# Shaping an antibody interface against a DUF3606 protein

The target is a small DUF3606 domain-containing protein from Comamonadaceae. Its site consists of a loop and the helical stretch that follows it, and the binder is an antibody Fv.

Target sequence: MIHPQDSERSSRKERIDLSHDYAVCAWARHFNVSEKKVKEAVAAVGDDADRVREHLQKASPRSERPSSH

Starting design: VH: QVQLVQSGAEVKKPGASVKVSCKAFGYSSTLYFIHWVRQAPGQGLEWVGWIFIGDGLIRYAQKFQGRVTMTRDTSISTAYMELSRLRSDDTAVYYCARHELYVLEPYLIYWGQGTMVTVSS VL: DIQMTQSPSSVSASVGDRVTIACQASQSVSSNLNWYQQRPGKAPQLLIYKASSLQSGVPSRFSGSGSGTDFTLTINSLQPEDFATYYCQQDKSSSFTFGGGTKLEIK

Co-folded model of the target and the binder:
Amino acid sequence: MIHPQDSERSSRKERIDLSHDYAVCAWARHFNVSEKKVKEAVAAVGDDADRVREHLQKASPRSERPSSH
Amino acid sequence: QVQLVQSGAEVKKPGASVKVSCKAFGYSSTLYFIHWVRQAPGQGLEWVGWIFIGDGLIRYAQKFQGRVTMTRDTSISTAYMELSRLRSDDTAVYYCARHELYVLEPYLIYWGQGTMVTVSS
Amino acid sequence: DIQMTQSPSSVSASVGDRVTIACQASQSVSSNLNWYQQRPGKAPQLLIYKASSLQSGVPSRFSGSGSGTDFTLTINSLQPEDFATYYCQQDKSSSFTFGGGTKLEIK
């Protein structure tokens, strides 16, 4: 089921800000990668958070959740 | 619409602690920071610190290291600032303010109404 | 922590005047400098972000300039509602700092 918040959020362009030290730190923690990898990803695919997330997932794919039906 | 609502005014004696709350309305993501900024009567703005709501990462101004603790409860969209070993020069209005992680636009647009904390004998 | 020094601490001016307020950082903050207006008894309101970008709803008579360590807020053709206190604030560092403020008073 698609929630209204998901639809509203998808209409907004999320960008990664590399000009603020605290923001780079928060993004690296959010993606669970190093700050260096965040900066490299932005250099490769630009600052769109969805594109950066996709880039980081290709480079280091992760397993599915432990519990599933 | 984003709103920040703070707890009510507090009167404390020197040596006590105070805990001020800041509840965020109108936003479902946890990818934001809550900042605490204080202002003594007739004085300028003084940044106290921030907490990232997503994972609890904190930063405090050096002046407050060892006396301030910032926490959050994401289940009720509320951030807290606790200041210990209060003294009279901690008397101020304490504001919370919010900025979002993934927006390149201005960050401290949304401010709470302020909480007056008075420290006196 | 990066120190922010504002000058002057106060200025008297008349409606219609042009006023400039300076802000200096103890080390480079690149363009990560914001300007706030605060009216008595109110929370601060953002005017300028990233040194020169005007926040939505802020009149075009406000402008910001500078980068590195030296920044200026300019108010052209002062209006009665502009008499307030103005603060610069850096967010380059993870530890934010405000300038000491500049009180703009009616002459």

Numbering is sequential along each chain, not by an antibody scheme. The target's loop presents E14, R15, D17 and H20, and its helix presents Y22, A26, W27, R29 and H30. All structures and outcomes here come from computation, with no assay behind them. Each round applies its swaps to the parent, the best design so far.

## The target's loop and helix

Problem: What does heavy-chain S28D/L104I with light-chain N32L do to the starting design?

Solution: Predicted affinity holds about level, and the parent stays. Heavy-chain I104 still touches target R15 but no longer D17, while heavy-chain position 28 has no lasting contact either way. Light-chain L32 stays against target H20 but cannot make asparagine's hydrogen bond to the S19 backbone. Heavy-chain H99 also loses its bond to target Y22. The contacts do not explain why these losses cost so little.

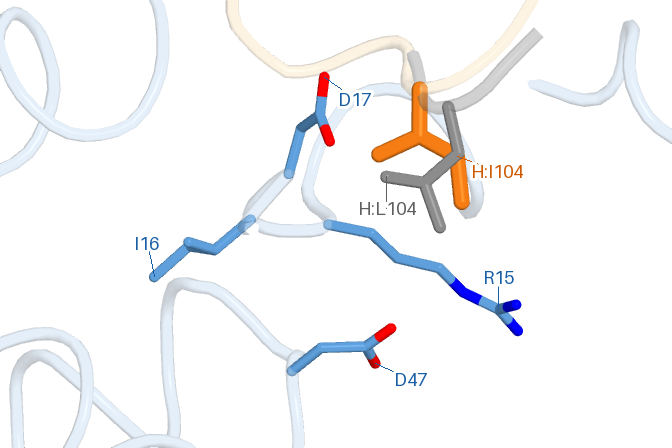
Heavy-chain L104I, with the old side chain gray, the new one orange, and target residues including R15 and D17 blue. In every panel, a dashed line is a polar contact in that particular model; some don't hold up in repeat predictions, and the text doesn't count them.

Problem: How does heavy-chain Y102F with light-chain S94L fare?

Solution: Predicted affinity falls, so both swaps are dropped. Heavy-chain F102 keeps target E14 but loses W27 and a backbone hydrogen bond with R15. Light-chain L94 trades serine's bond to the target Y22 backbone for contact with D21 and Y22. The lost contacts may outweigh the new ones in this combination, but neither swap can be judged alone.

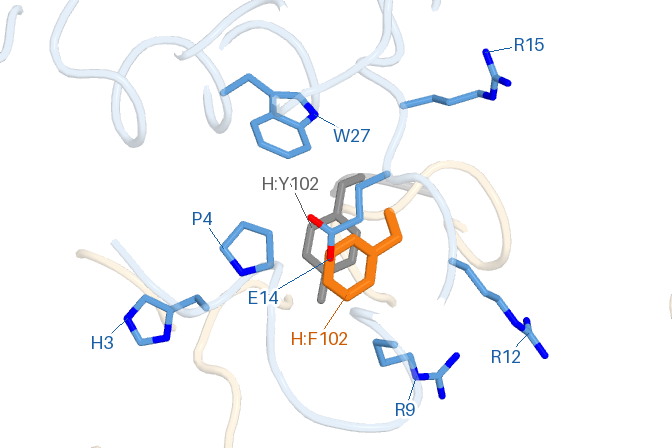
Heavy-chain Y102F near target E14, R15 and W27.

Problem: What follows from heavy-chain S28T/D55L?

Solution: The pair is disfavored by the calculation and set aside. Heavy-chain position 28 remains outside the interface. Heavy-chain D55 forms a salt bridge with target R29, whereas leucine only rests against it. Losing that charge pair with no gain elsewhere is a plausible cause.

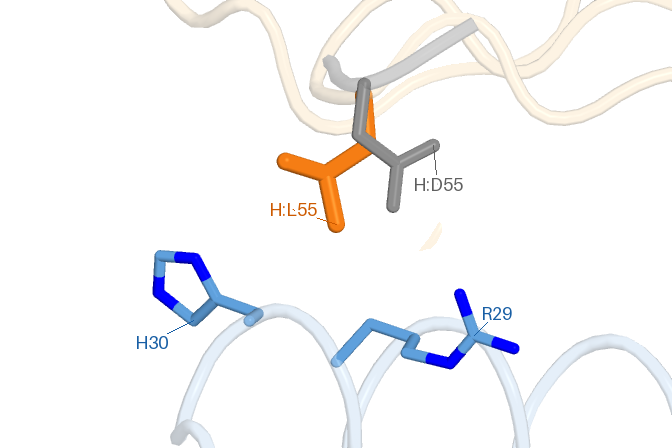
Heavy-chain D55L beside target R29 and H30.

Problem: What happens with heavy-chain Y27M/L101Y and light-chain S94F?

Solution: The result is a predicted loss, and the parent stands. Heavy-chain L101 nestles among target A23, A26 and W27, but tyrosine finds no stable contact, perhaps because it is too bulky. The binder shifts: light-chain F94 meets target D21, Y22 and C25, and heavy-chain H35 replaces H99 as a partner for target Y22. Heavy-chain position 27 makes no regular contact before or after.

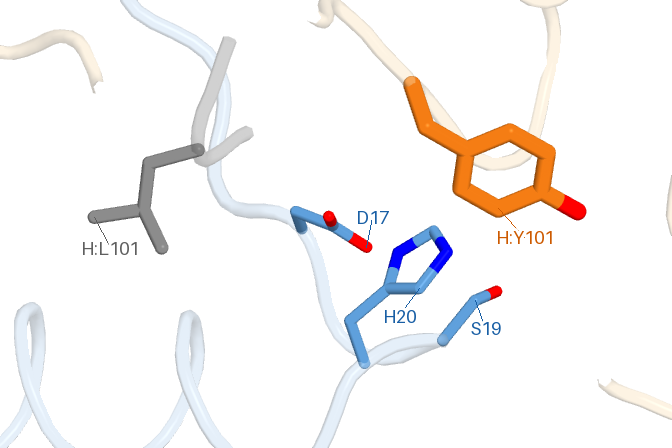
Heavy-chain L101Y, with the old binder overlaid on the new pose, near target D17, S19 and H20.

Problem: Where does heavy-chain Y27I/Y107K with light-chain F96Y lead?

Solution: Predicted affinity falls sharply, and the swaps are discarded. In the parent, heavy-chain Y107 hydrogen-bonds to target D17 and touches H20, light-chain F96 lies against target Y22, and heavy-chain Y27 is outside the interface. The variant cannot be placed reliably on the target, so its contacts offer no explanation.

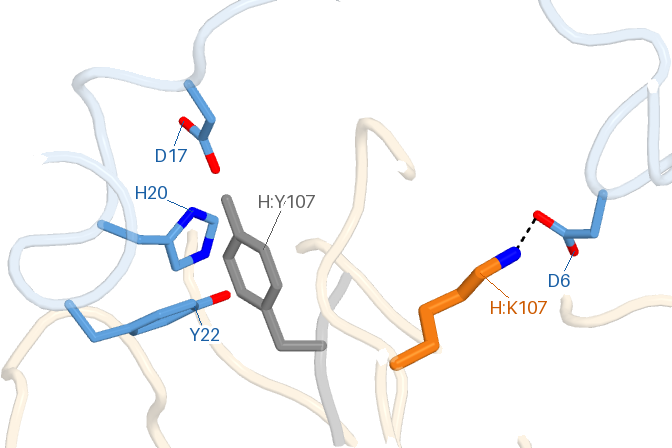
Heavy-chain Y107K with target D17, H20 and Y22.

## The heavy-chain loops across the site

Problem: How does heavy-chain G54D/Y102F/L104P compare with the parent?

Solution: Predicted affinity rises, making this the new parent. In CDR-H2, heavy-chain D54 hydrogen-bonds to target H30, where glycine has no side chain to offer. In CDR-H3, heavy-chain F102 holds target E14 and W27 without the R15 backbone bond, and heavy-chain P104 gives up leucine's contacts with target R15 and D17. The new bond may help, and proline may stiffen the loop, but their shares cannot be separated.

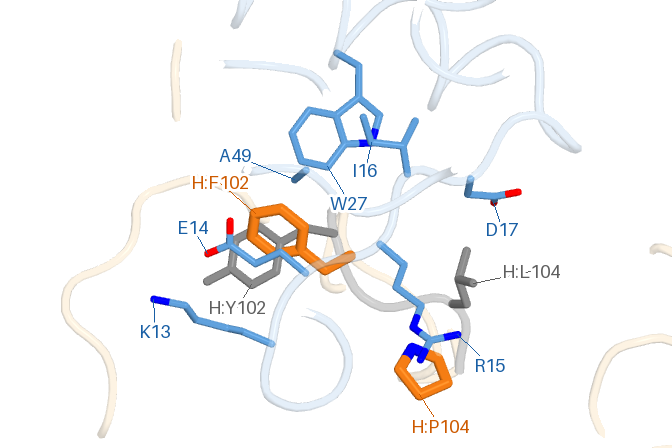
Heavy-chain Y102F/L104P near target E14, R15, D17 and W27.

Problem: What comes of heavy-chain L57F/L101R/Y107F?

Solution: A large predicted loss leaves the parent in place. Heavy-chain F57 reaches target C25 as well as R29, but heavy-chain R101 leaves the target's A23, A26 and W27 patch. Heavy-chain F107 loses a faint contact with target H20, the pose moves, and heavy-chain H99 releases target Y22. Like tyrosine earlier, arginine probably fits poorly where a compact, nonpolar leucine sits.

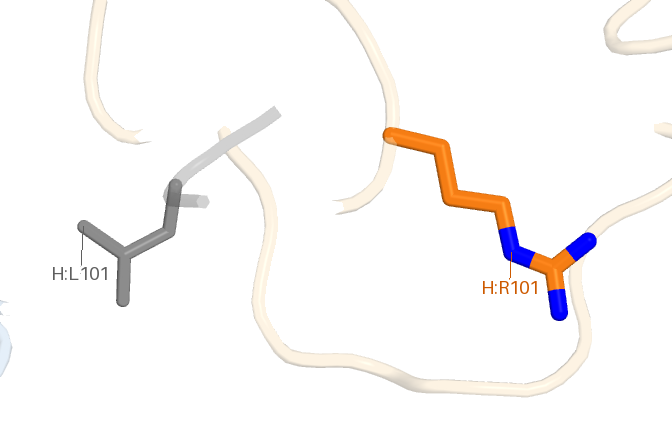
Heavy-chain L101R, with the old binder overlaid on the new pose.

Problem: What is the effect of heavy-chain L31T/F102N/Y107D?

Solution: The calculation strongly disfavors this set, and it is dropped. Heavy-chain T31 keeps target H30 but loses W27, which leucine reaches in this parent. Heavy-chain N102 still meets target E14 and W27, while heavy-chain D107 grazes target Y22 instead of H20. The binder shifts, and heavy-chain H99 loses its bond to target Y22. Smaller polar side chains may cover the target's tryptophan poorly.

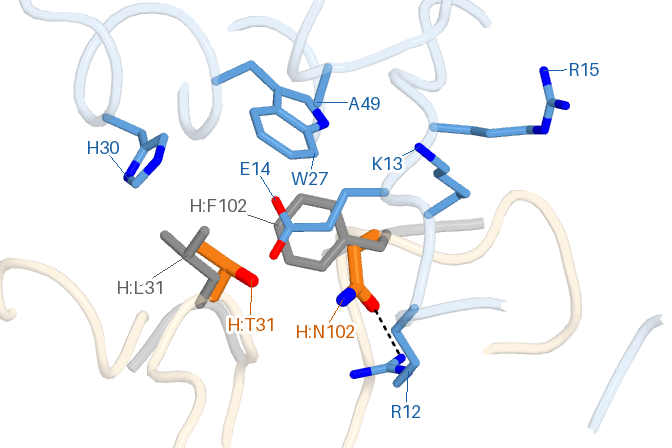
Heavy-chain L31T/F102N with target E14, W27 and H30.

Problem: How does the interface respond to heavy-chain L31H/F52R/H99V?

Solution: Predicted affinity falls steeply, so the parent remains. Heavy-chain H31 only brushes target E14 and H30, while heavy-chain R52 stays on target A26 and bonds to its backbone. Heavy-chain V99, lacking a polar side chain, loses both the bond and the contact with target Y22. The pose changes and heavy-chain D54 parts from target H30, so the cost may be spread across the site.

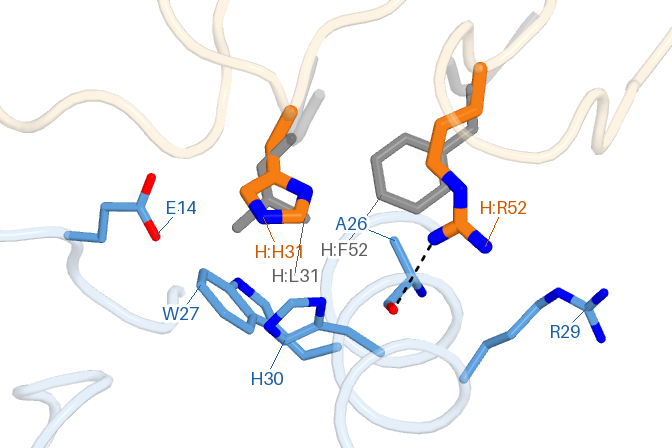
Heavy-chain L31H/F52R near target E14, A26, W27 and H30.

Problem: What does heavy-chain F33Y/V103Q change?

Solution: It brings a predicted loss and is not kept. Heavy-chain Y33 meets target Y22 as phenylalanine does. Heavy-chain Q103 retains valine's backbone bond with target R15 and its contacts with R15 and D17, adding a bond to the I16 backbone. Light-chain N32 slips off target H20, but heavy-chain P106 gains contact there. These contacts do not clearly explain the result.

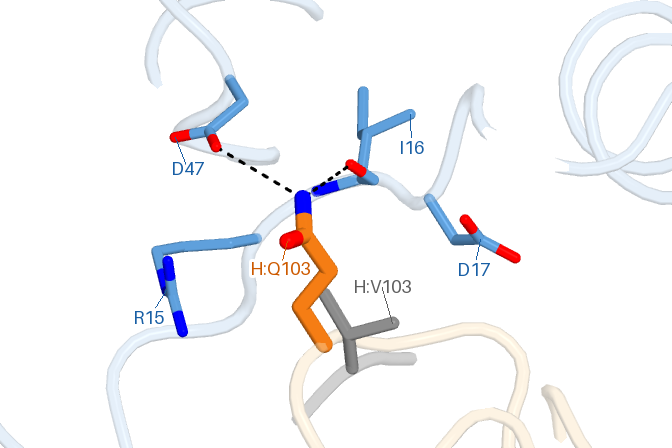
Heavy-chain V103Q beside target R15, I16 and D17.

Problem: What about heavy-chain F33Y/F102K/V103E?

Solution: The predicted loss is large, and the parent is retained. Heavy-chain Y33 adds a bond to the target Y22 backbone. Heavy-chain K102 forms a salt bridge with target E14 but leaves W27, as does heavy-chain L31. Heavy-chain E103 loses target R15 and D17 and merely skims K13. The new polar links apparently cannot replace nonpolar cover and backbone pairing.

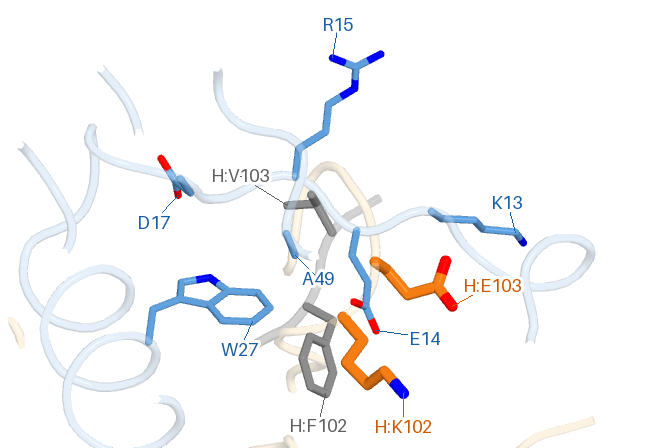
Heavy-chain F102K/V103E with target K13, E14, R15, D17 and W27.

Problem: How does heavy-chain F52K/L57I turn out?

Solution: Predicted affinity falls, and neither swap carries forward. Heavy-chain K52 and I57 keep their respective target partners, A26 and R29. Elsewhere, heavy-chain L31 loses target W27, heavy-chain D54 loses target H30, and heavy-chain V103 loses target D17. These indirect losses may outweigh the additions, which include a salt bridge from light-chain K50 to target D17.

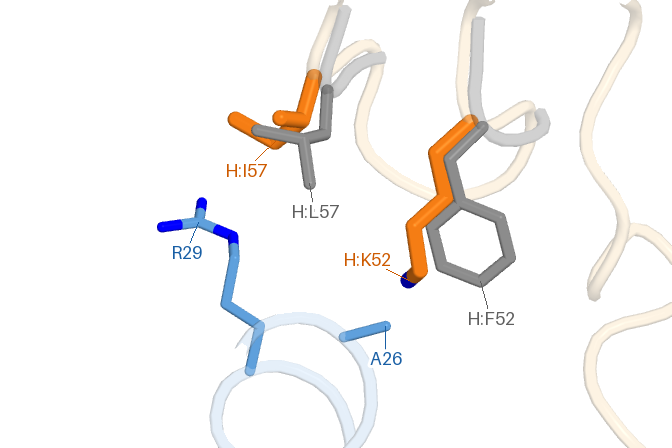
Heavy-chain F52K/L57I, with the old binder overlaid on the new pose, beside target A26 and R29.

## CDR-H3, CDR-L3 and their surroundings

Problem: What results from heavy-chain H99Q/P106N?

Solution: The pair is favored by the calculation and joins the parent. Heavy-chain Q99 preserves histidine's hydrogen bond to target Y22. Heavy-chain N106 bonds to target D17, where proline has no lasting contact. An amide is a suitable donor for that carboxylate, so the added bond may contribute, although neither swap is tested alone.

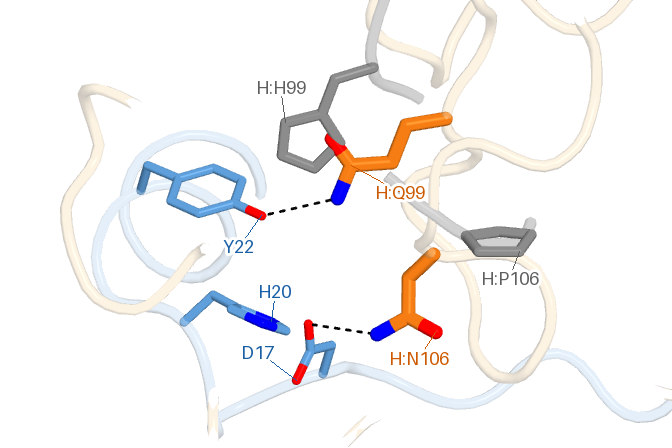
Heavy-chain H99Q/P106N near target D17, H20 and Y22.

Problem: How does heavy-chain D55V with light-chain S93F/S94L fare?

Solution: A predicted gain carries all three swaps forward. Light-chain L94 spreads across target D21, Y22 and C25, where the parent's serine touches only Y22, and light-chain F93 just grazes target D21 and Y22. Heavy-chain V55 trades the salt bridge with target R29 for simple contact. New backbone hydrogen bonds link heavy-chain N106 to target Y22 and light-chain K92 to target D21.

A closer fit at the start of the helix may offset the lost charge pair. Light-chain S94L also appears in the disfavored second round, so its companions or the parent seem to matter.

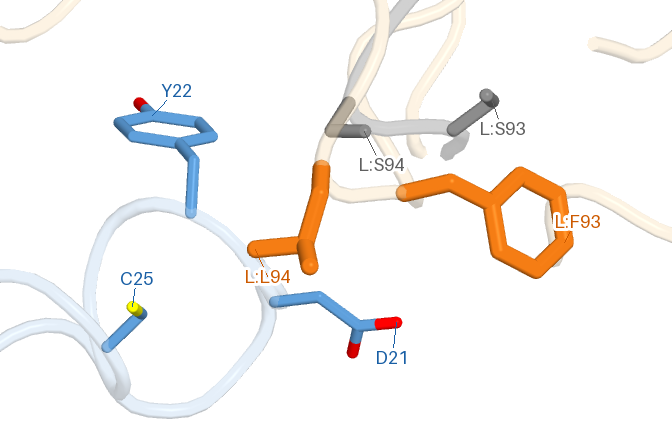
Light-chain S93F/S94L beside target D21, Y22 and C25.

Problem: What happens with heavy-chain F102V/Y107V?

Solution: Predicted affinity is essentially unchanged, and the parent stays. Heavy-chain V102 still meets target E14 and W27, suggesting that a ring is not essential there. Heavy-chain V107 gives up only a glancing contact with target H20. The light chain gains polar links to target D17 and S19 but loses some contact with H20 and Y22, changes that may cancel.

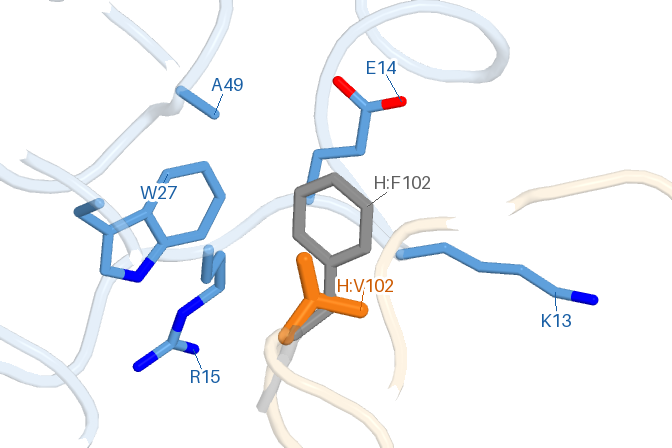
Heavy-chain F102V near target E14, R15 and W27.

## The whole interface

The best design comes from round fourteen and shows a large predicted gain over the start, with a confidently modelled interface. It carries heavy-chain G54D/D55V/H99Q/Y102F/L104P/P106N and light-chain S93F/S94L.

Final design: VH: QVQLVQSGAEVKKPGASVKVSCKAFGYSSTLYFIHWVRQAPGQGLEWVGWIFIDVGLIRYAQKFQGRVTMTRDTSISTAYMELSRLRSDDTAVYYCARQELFVPENYLIYWGQGTMVTVSS VL: DIQMTQSPSSVSASVGDRVTIACQASQSVSSNLNWYQQRPGKAPQLLIYKASSLQSGVPSRFSGSGSGTDFTLTINSLQPEDFATYYCQQDKFLSFTFGGGTKLEIK

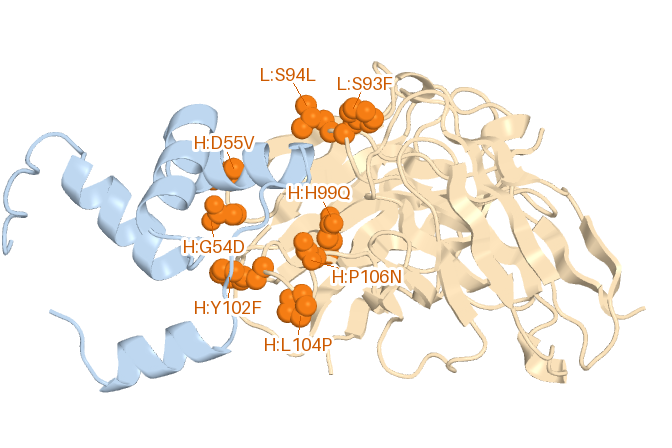
The final complex, with the target pale blue, the binder pale orange, and side chains that differ from the start as orange spheres.

The predictions favor enclosing target Y22 with aromatic side chains at heavy-chain 33 and 50 and light-chain 96, plus a hydrogen-bonding partner such as glutamine at heavy-chain 99. In the final setting, light-chain L94 extends this cover to target C25. Around target W27, they favor nonpolar residues: leucine at heavy-chain 101, and phenylalanine or valine at heavy-chain 102.

Polar contacts complete the favored interface. Heavy-chain D54 pairs with target H30, heavy-chain N106 with target D17, light-chain D91 with target H20, and the heavy-chain V103 backbone with target R15.

The predictions disfavor sets that put tyrosine or arginine at heavy-chain 101, asparagine or lysine at 102, glutamine or glutamate at 103, or a positive charge at 52. Because every round combines swaps, these preferences are inferences. Together they favor adding hydrogen bonds while keeping target Y22 and W27 covered.